Side-chain recognition between a minibinder and a THAP4-like beta-barrel

The starting design was a minibinder of 69 residues, with three helices, lying against the loops and neighboring strands of a THAP4-like heme-binding beta-barrel domain-containing protein from Apocrita. All structures and binding effects described here were predicted by computation, and none was measured.

Target sequence: MEMKVLQLHELLHVLAWLEGTWITDEPAMGMYPTIKPFNYYDQINITSIGQPMFNYIAQSWHPDSGIPMHRENGFLQILPGTNKVVLSLIGNIGAFTVEQGDLMSNDNNTLDLNSNNILLTDATVPTFSPLTKTRRVYKRNGDNLELIFYMATAKTPELTEHLRAKYRKVA

Starting binder sequence: GEIYNVDDMDSFALLPYVVANLADPEVDEESKAILRQIEDLMFGAPRPNSPAVKERVRQLVEEFQRRQQ

Backbone model:
């Protein structure tokens, strides 16, 4: 018997607008303090099968060559009985993050997620200044979504903007 | 050109650094060969974040940057 895909779970209705495919039309910008600025395209796929979490898949690539860059897989959920949104991700560079934030009672179009846990291991790609903190801000306006991603590391400890991307919902 | 300090480079910076420079038509093939060695260590080493691999990657990044001057 093939797996059934059920209706969106009631706990996720407040974030139903997330579900779909989001792509960058204009190149996004990487503004890391440690390397030359760069451009990238990105796609985020957010899906549900009826359980109280979204599946979250993001992949980026170079705009001119098409060569893949970062890939992230994980889940986005609302903790039952709370306003708390949790995004748990593993990336192709071997870093695990759990980011968390509260839904604002008057604004369900903004997710402002701050790192609660970060795990780097011997399997992580070479790291000279380990990641210590992240902040991931999504702002939705209709079928448009903006991401601003902030990072701090051991040797650059201020939480600063590293990525900025604007997406359009295509499906 | 400006030289970035490798000691400040985090794990999220290395991959876009390599990919962006491999895509740059101003980077010659000898320099791209260095970038490919970094990529091979990043994804092919059994312990890519070990001290030995990190030191080799540091040397390769510093050599690449020297060639870009």
């Amino acid at each position: 018997m093939e797996m059934k895909v059920l209706q969106l779970h009631e706990l996720l209705h407040v974030l139903a607008w997330l579900e779909g495919t989001w792509i960058t039309d204009e190149p996004a910008m990487g503004m890391y303090p440690t390397i030359k600025p760069f451009n990238y395209y990105d796609q985020i796929n957010i899906t549900s099968i009826g359980q109280p979490m979204f599946n979250y898949i993001a992949q980026s690539w170079h705009p001119d060559s098409g060569i893949p860059m970062h890939r992230e897989n994980g889940f986005l959920q609302i903790l039952p009985g709370t306003n708390k949104v949790v995004l748990s991700l593993i990336g192709n560079i071997g870093a695990f993050t759990v980011e968390q934030g509260d839904l604002m009672s008057n604004d369900n179009n903004t997710l402002d997620l701050n790192s609660n846990n970060i795990l780097l291991t011997d399997a992580t790609v070479p790291t000279f200044s380990p990641l210590t903190k992240t902040r991931r801000v999504y702002k939705r306006n209709g079928d448009n979504l903006e991401l601003i991603f902030y990072m701090a590391t051991a040797k650059t400890p201020e939480l600063t903007e590293h990525l900025r991307a604007k997406y359009r919902k295509v499906a | 050109g400006e030289i970035y300090n490798v000691d400040d480079m985090d794990s999220f910076a290395l991959l876009p650094y390599v990919v962006a420079n491999l895509a740059d038509p101003e980077v010659d093939e000898e320099s791209k060969a260095i970038l490919r060695q970094i990529e091979d260590l990043m994804f092919g080493a059994p312990r890519p974040n070990s001290p030995a691999v990190k030191e080799r990657v540091r040397q390769l990044v510093e050599e690449f940057q020297r060639r870009q001057q």

The binder's N-terminal loop ran past target Thr34, Ile35 and Lys36 and paired its backbone with target Phe128 and Ser129. Helix 1 lay across a largely hydrophobic surface that included target Tyr32, Phe38, Met69, His70 and Ile93. Helices 2 and 3, with the loop joining them, gathered around the target loop from Asp122 to Phe128. Each mutant was made from the best design so far and compared with it, and every edit refers to the binder.

1. Asp7→Leu/Val57→Asp was predicted to be very harmful. In the N-terminal loop, Asp7 had made a backbone hydrogen bond to target Lys155, while Val57 in helix 3 had rested on target Pro126 and Phe128. The mutant could not be placed reliably. A carboxylate against those nonpolar rings would plausibly be costly, although the two edits were not separated.

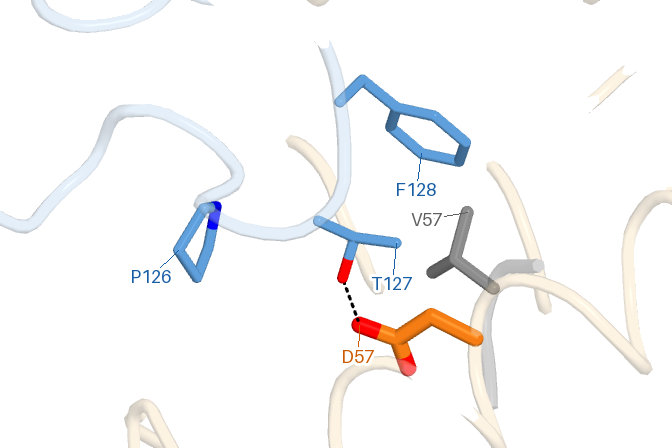
Val57→Asp beside target Pro126, Thr127 and Phe128, with the old side chain in gray, the new one in orange and the target's residues in blue. Throughout, dashed lines are the polar contacts of just the one model drawn; some don't hold up in repeat predictions, and the text doesn't count them.

2. Met9→Phe was predicted to be helpful. This loop position kept its backbone hydrogen bonds to target Phe128 and Ser129, and the new ring added packing against target Ile35. The aromatic side chain probably helped to bridge the two target loops. The mutant became the best design so far.

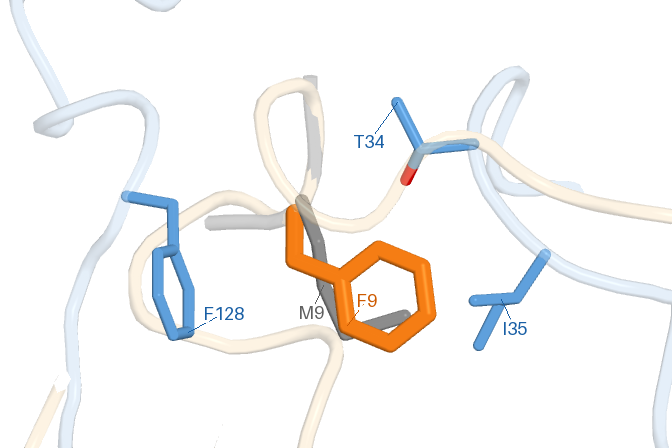
Met9→Phe with target Thr34, Ile35 and Phe128.

3. The single edit Pro48→Ala was predicted to be harmful. Pro48, in the loop between helices 2 and 3, had leaned on target Ala123 and Thr124. Alanine made a backbone hydrogen bond with target Asp122 instead, and binder Asn49 lost its packing on target Thr124. The new bond apparently did not repay the loss of proline's contact surface and rigidity.

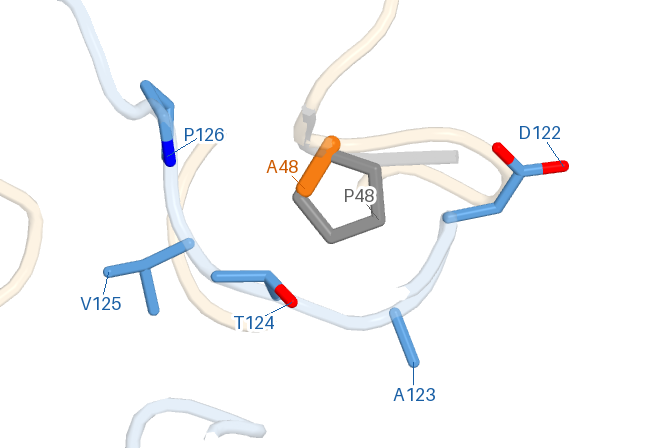
Pro48→Ala beside the target loop from Asp122 to Pro126.

4. Ser11→Ala/Phe12→Thr/Ala20→Gln, all in helix 1, was predicted to be helpful. Ala11 settled against target Thr127, which serine had only grazed. Thr12 gave up the phenyl ring's packing on target His70 and Leu131, retained that on target Tyr32, Ile93 and Met151, and gained hydrogen bonds to Tyr32. Gln20, like alanine, hardly reached the target. Polar pairing may have compensated for the smaller side chain at position 12, but no single edit could be credited. All three were carried forward in the new best design so far.

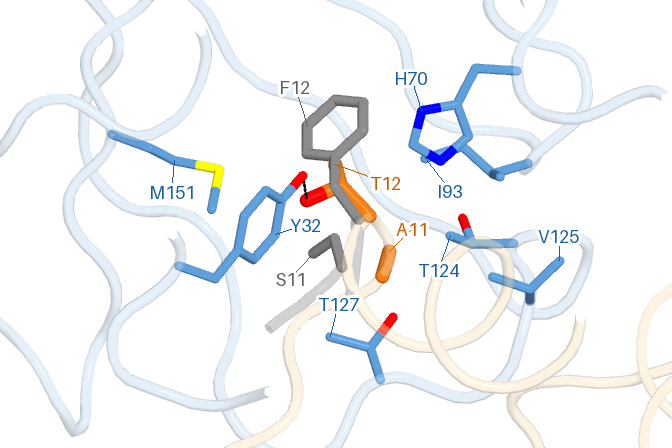
Phe12→Thr and Ser11→Ala among target Tyr32, His70, Ile93, Thr127 and Met151.

5. For Asn49→Lys, the predicted effect was very harmful. From the loop before helix 3, Asn49 had hydrogen-bonded to the backbone of target Thr121, Asp122, Thr124 and Thr127. Lysine reached the backbone of target Leu120 and Thr121 but lost the other bonds, and several helix 1 contacts also disappeared. A short amide, able both to donate and to accept hydrogen bonds, seemed to suit this loop much better than a long cation.

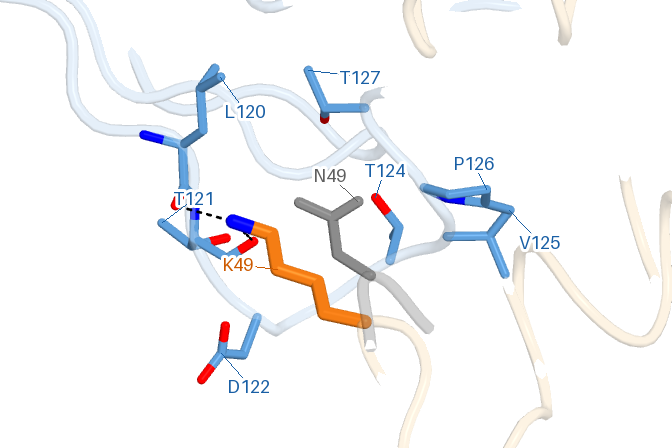
Asn49→Lys within the target loop from Leu120 to Thr127.

6. Tyr17→Lys/Val19→Leu was predicted to be strongly harmful. In helix 1, Tyr17 had covered target Ile35, and Val19 had fitted against target His62, Ile67 and Met69. No dependable bound structure emerged for the mutant. Loss of the aromatic cover or crowding by the longer leucine could have been responsible.

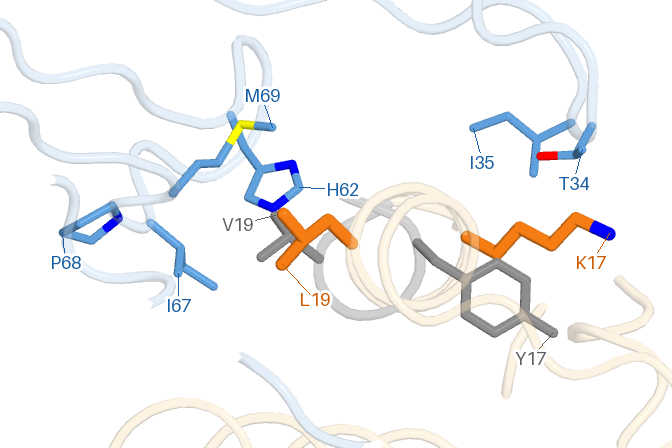
Val19→Leu and Tyr17→Lys near target Ile35, His62, Ile67 and Met69.

7. Leu22→His/Arg58→Ala was predicted to do great harm. Leu22 in helix 1 had only brushed target Ile67, whereas Arg58 in helix 3 had lain against target Phe128. The mutant's position on the target was uncertain. Alanine could not offer that ring the same long surface, but histidine might equally have disturbed the binder's own packing.

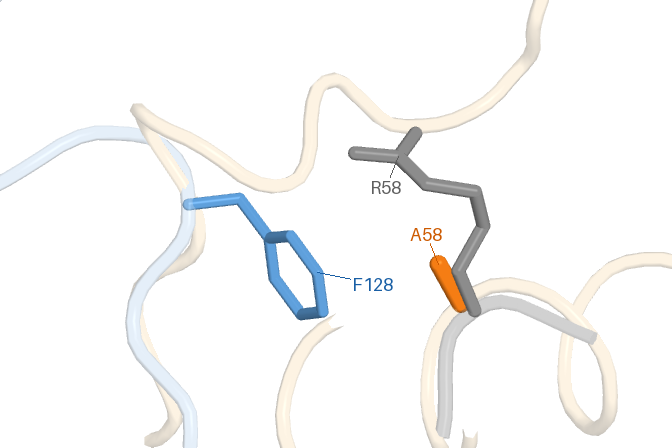
Arg58→Ala near target Phe128, with the mutant laid onto the earlier design's pose.

8. The pair Phe9→Tyr/Val57→Phe was predicted to be highly harmful. Both residues kept their partners, Tyr9 still touching target Ile35 and Phe57 still touching target Pro126 and Phe128. Nearby, however, binder Arg47 lost its salt bridge to target Asp122, and binder Asn49 rearranged its hydrogen bonds. The added bulk may have shifted this loop, though the contacts at the edited positions did not explain the penalty.

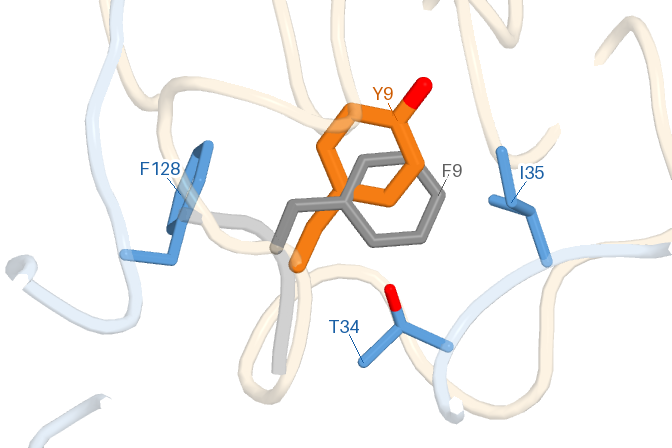
Phe9→Tyr with target Thr34, Ile35 and Phe128.

9. Phe9→Tyr/Leu22→Phe/Lys54→Asp was predicted to be very harmful. Tyr9 added packing on target Phe128, and Phe22 reached target Ile67. In helix 3, however, Asp54 lost the lysine's packing on target Pro126 and its hydrogen bond to the backbone of target Thr127. A short acid cannot replace a long hydrogen-bond donor, which offered one explanation. Tyr9, shared with the previous mutant, also remained suspect.

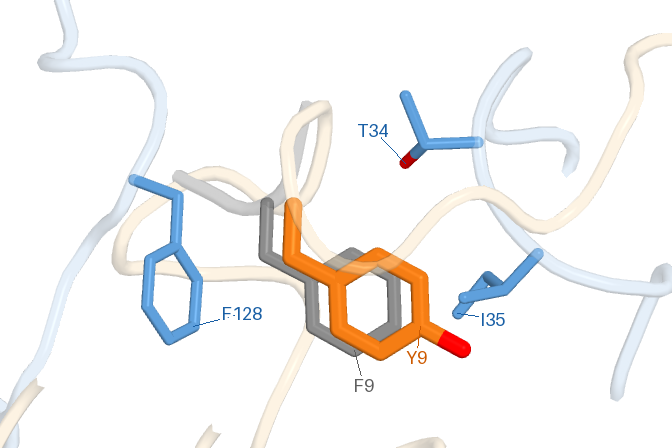
Phe9→Tyr shown against target Thr34, Ile35 and Phe128.

10. On its own, Phe43→Ser was predicted to be severely harmful. Phe43 in helix 2 had made only glancing contact with target Asn92 and Val125, yet the mutant had no reliable binding arrangement. So little contact could not account for so large an effect. The ring may instead have supported the fold that presented other binder residues.

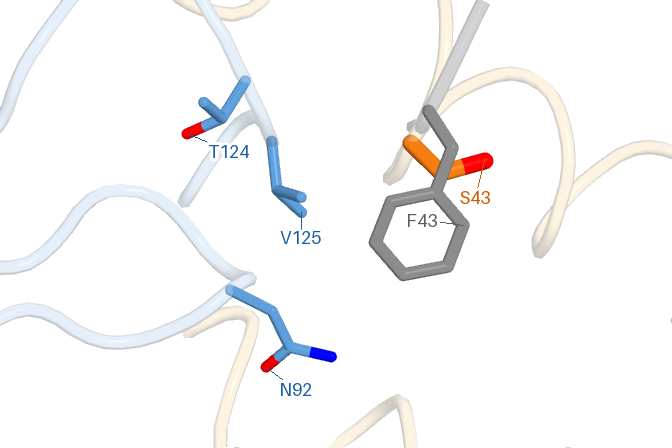
Phe43→Ser near target Asn92, Thr124 and Val125.

11. Thr12→Phe/Val19→Ile/Lys54→Arg was predicted to be harmful. The restored Phe12 spread over target His70, Ala95 and Leu131 but lost threonine's hydrogen bonds to target Tyr32. Ile19 kept the same partners as valine. Arg54 still packed on target Pro126 and Phe128, without the bond to the backbone of target Thr127. Wider packing seemed a poor exchange for these polar contacts.

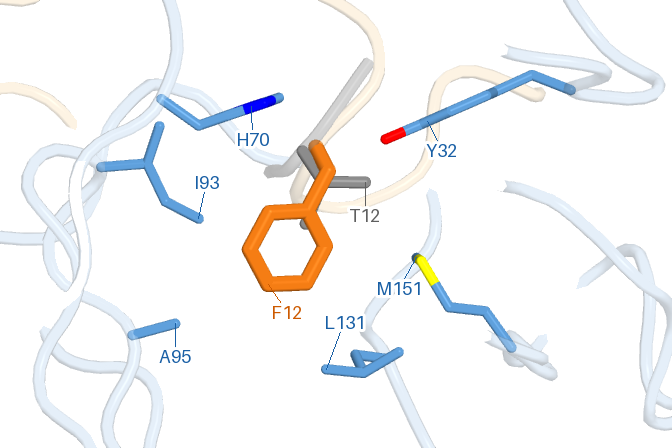
Thr12→Phe among target Tyr32, His70, Ile93, Ala95, Leu131 and Met151.

12. A very harmful effect was predicted for Tyr4→Trp/Asp8→Leu/Ala11→Lys. In the N-terminal loop, Trp4 kept tyrosine's packing but lost its hydrogen bond to the backbone of target Lys36, and Leu8 touched target Thr34 and Lys155. Lys11 reached deep among the target loops, bonding to the backbone of target Ile93, Thr121, Thr124 and Val125, while binder Arg47 lost its salt bridge. Burying a charge may have cost more than the new bonds returned.

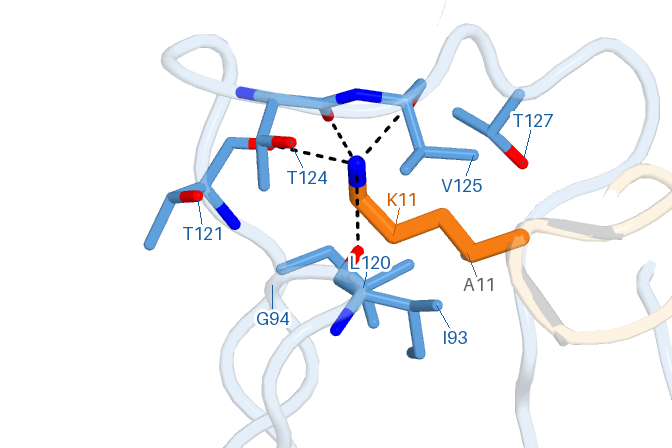
Ala11→Lys among target Ile93, Leu120, Thr121, Thr124, Val125 and Thr127.

13. Asp7→Lys/Leu15→Tyr/Arg58→Lys was predicted to be strongly harmful. Position 7 remained at the fringe of the interface, and Lys58 preserved the contact with target Phe128. In helix 1, Tyr15 kept leucine's packing on target Met69 and bonded to the backbone of target Pro68, but left target His70. Binder Thr12 also lost contact with target His70 and Ile93, suggesting that the large ring may have displaced the helix.

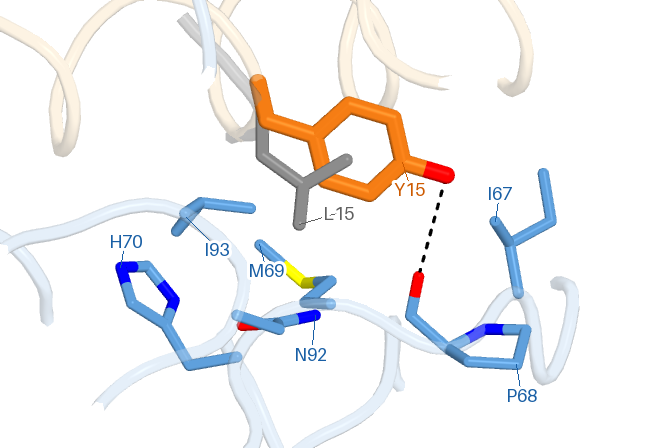
Leu15→Tyr beside target Pro68, Met69, His70 and Ile93.

14. Asp7→Thr/Thr12→Asn/Phe43→Gln was predicted to be very harmful. Thr7 stayed peripheral, and Gln43 made no lasting contact with the target. Asn12 still packed on target Tyr32 and Ile93 but lost threonine's hydrogen bonds and its contact with target Met151. Since replacing Phe43 alone had already been costly, the blame could not be assigned to position 12.

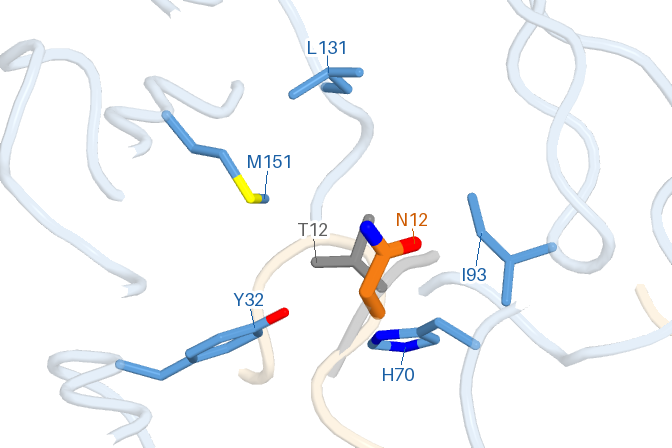
Thr12→Asn with target Tyr32, His70, Ile93 and Met151.

15. Phe9→Met/Ala11→Ser/Thr12→Phe, a return to three starting residues, was predicted to be harmful. Met9 touched target Ile35 but lost the backbone pairing with target Phe128. Ser11 traded packing on target Thr127 for bonds to the backbone of target Ser129 and Leu131, and Phe12 again gave up the bonds to target Tyr32. Gln20 was still present, so it evidently could not sustain the earlier gains alone.

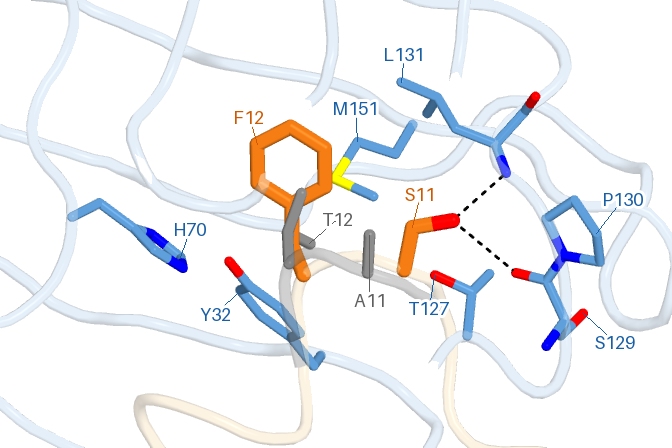
Thr12→Phe and Ala11→Ser near target Tyr32, His70, Thr127, Ser129 and Leu131.

16. Phe43→Ile was predicted to be highly harmful. Isoleucine lost even the faint contact with target Asn92 and Val125. Farther away, binder Tyr4 lost its hydrogen bond to target Lys36, and binder Thr12 lost its bonds to target Tyr32. Hydrophobicity alone was thus insufficient, and the size or flat shape of the ring probably mattered to the binder's geometry.

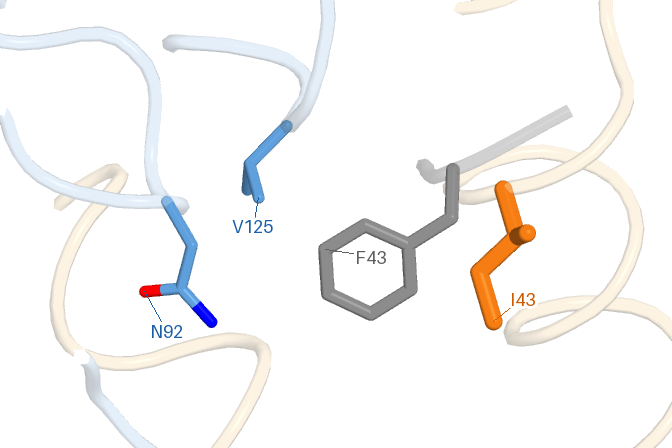
Phe43→Ile near target Asn92 and Val125.

17. Tyr4→Trp/Pro48→Ser was predicted to be harmful. Trp4 again lacked the hydrogen bond to the backbone of target Lys36. Ser48 replaced proline's packing on target Ala123 with bonds to the backbone of target Asp122, Ala123 and Thr124. As with alanine, new hydrogen bonds may not have offset a more flexible loop, although Trp4 could have contributed.

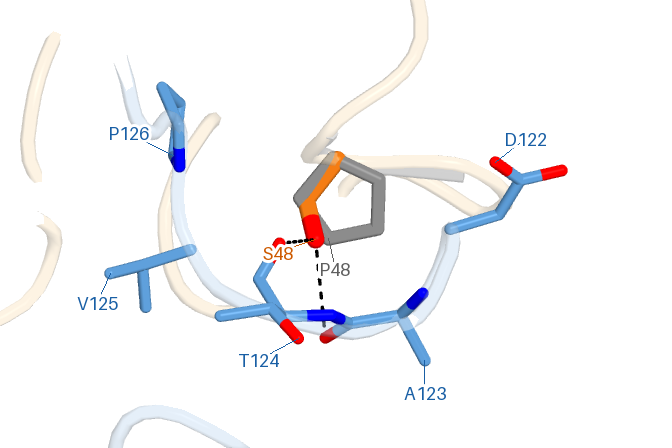
Pro48→Ser beside the target loop from Asp122 to Pro126.

18. Asp8→Pro/Val19→Ile/Leu22→Trp was predicted to cause severe harm. Asp8 had rested on target Thr34, Val19 on target His62, Ile67 and Met69, and Leu22 at the edge of target Ile67. The mutant could not be positioned with confidence. Proline might have bent the backbone next to binder Phe9, or the larger side chains might have crowded helix 1.

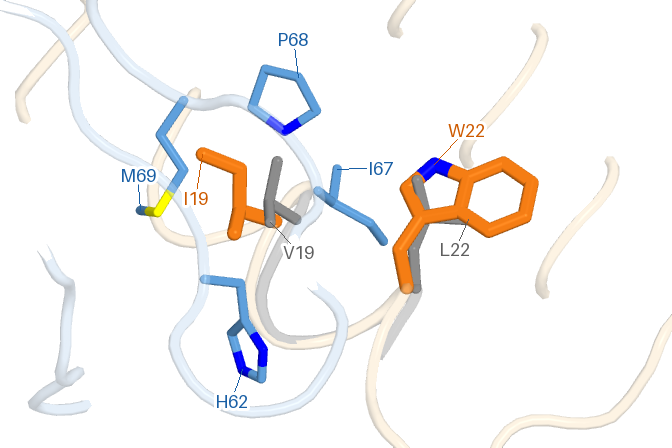
Val19→Ile and Leu22→Trp near target His62, Ile67 and Met69, with the mutant laid onto the earlier design's pose.

19. Leu15→Asn/Pro16→Ile was predicted to be helpful. Asn15 exchanged leucine's packing on target Met69 and His70 for a hydrogen bond to the Met69 backbone and contact with target Ile93. Ile16 left target His70, kept target Phe38 and Met69, and extended to target Tyr32 and Ile35. Binder Ala11 gained packing on target Ile93 and Val125, while binder Thr12 lost its backbone bonds. Better filling of the hydrophobic patch, a new polar anchor and a helix freed of proline could all have contributed. Both edits were kept.

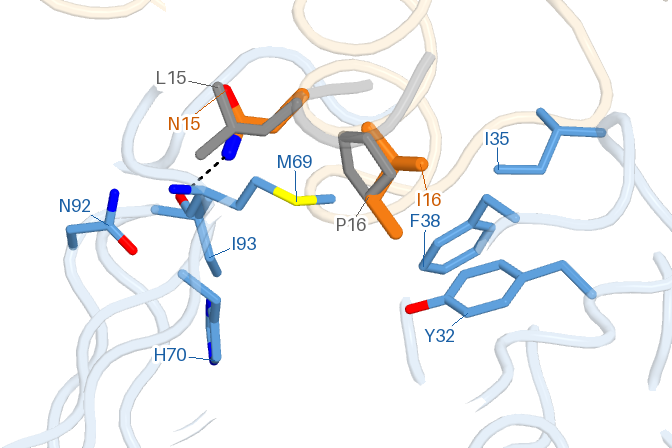
Pro16→Ile and Leu15→Asn among target Tyr32, Ile35, Phe38, Met69, His70 and Ile93.

This last mutant was the best overall, with a confidently modelled interface and predicted binding far better than that of the starting design. It carried Met9→Phe/Ser11→Ala/Phe12→Thr/Leu15→Asn/Pro16→Ile/Ala20→Gln. In this complex, binder Gln20 also packed on target Phe38 and hydrogen-bonded to target His62.

Final binder sequence: GEIYNVDDFDATALNIYVVQNLADPEVDEESKAILRQIEDLMFGAPRPNSPAVKERVRQLVEEFQRRQQ

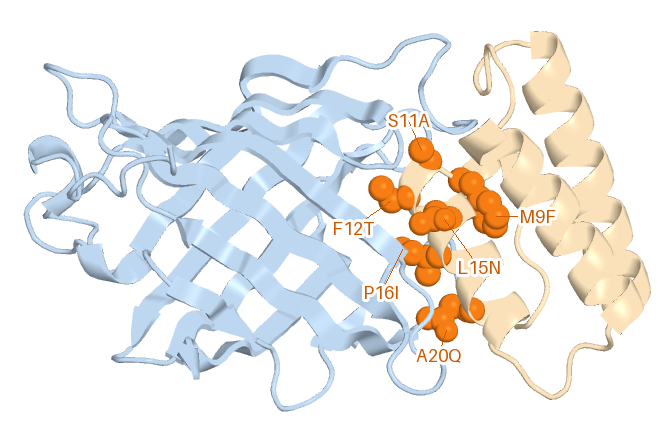
The whole final complex, with the target in pale blue, the binder in pale orange and the side chains that differ from the start as orange spheres.

Along the binder's N-terminal loop and helix 1, the predictions favored a mixture of close nonpolar packing and compact hydrogen-bonding groups. Phenylalanine at position 9 covered target Ile35 while its backbone paired with target Phe128 and Ser129, and tyrosine at position 4 bonded to the backbone of target Lys36. The favored helix had a small residue at 11, threonine at 12 toward target Tyr32, asparagine at 15 toward the backbone of target Met69, and branched hydrophobic residues at 16 and 19. These preferences within the helix came from combined edits and were individually less certain.

Around the target loop from Thr121 to Phe128, the predictions favored keeping the binder's proline at 48, asparagine at 49 and phenylalanine at 43, each supported by single edits. The favored design also retained Arg47 opposite target Asp122, with Lys54, Val57 and Arg58 around target Phe128. The changes to avoid were those that removed the ring at 43 or replaced Pro48 or Asn49 and, less certainly, those that put acids against target Pro126 and Phe128 or extra bulk at binder positions 11, 15, 19 and 22. Additional contacts alone were no assurance of better predicted binding.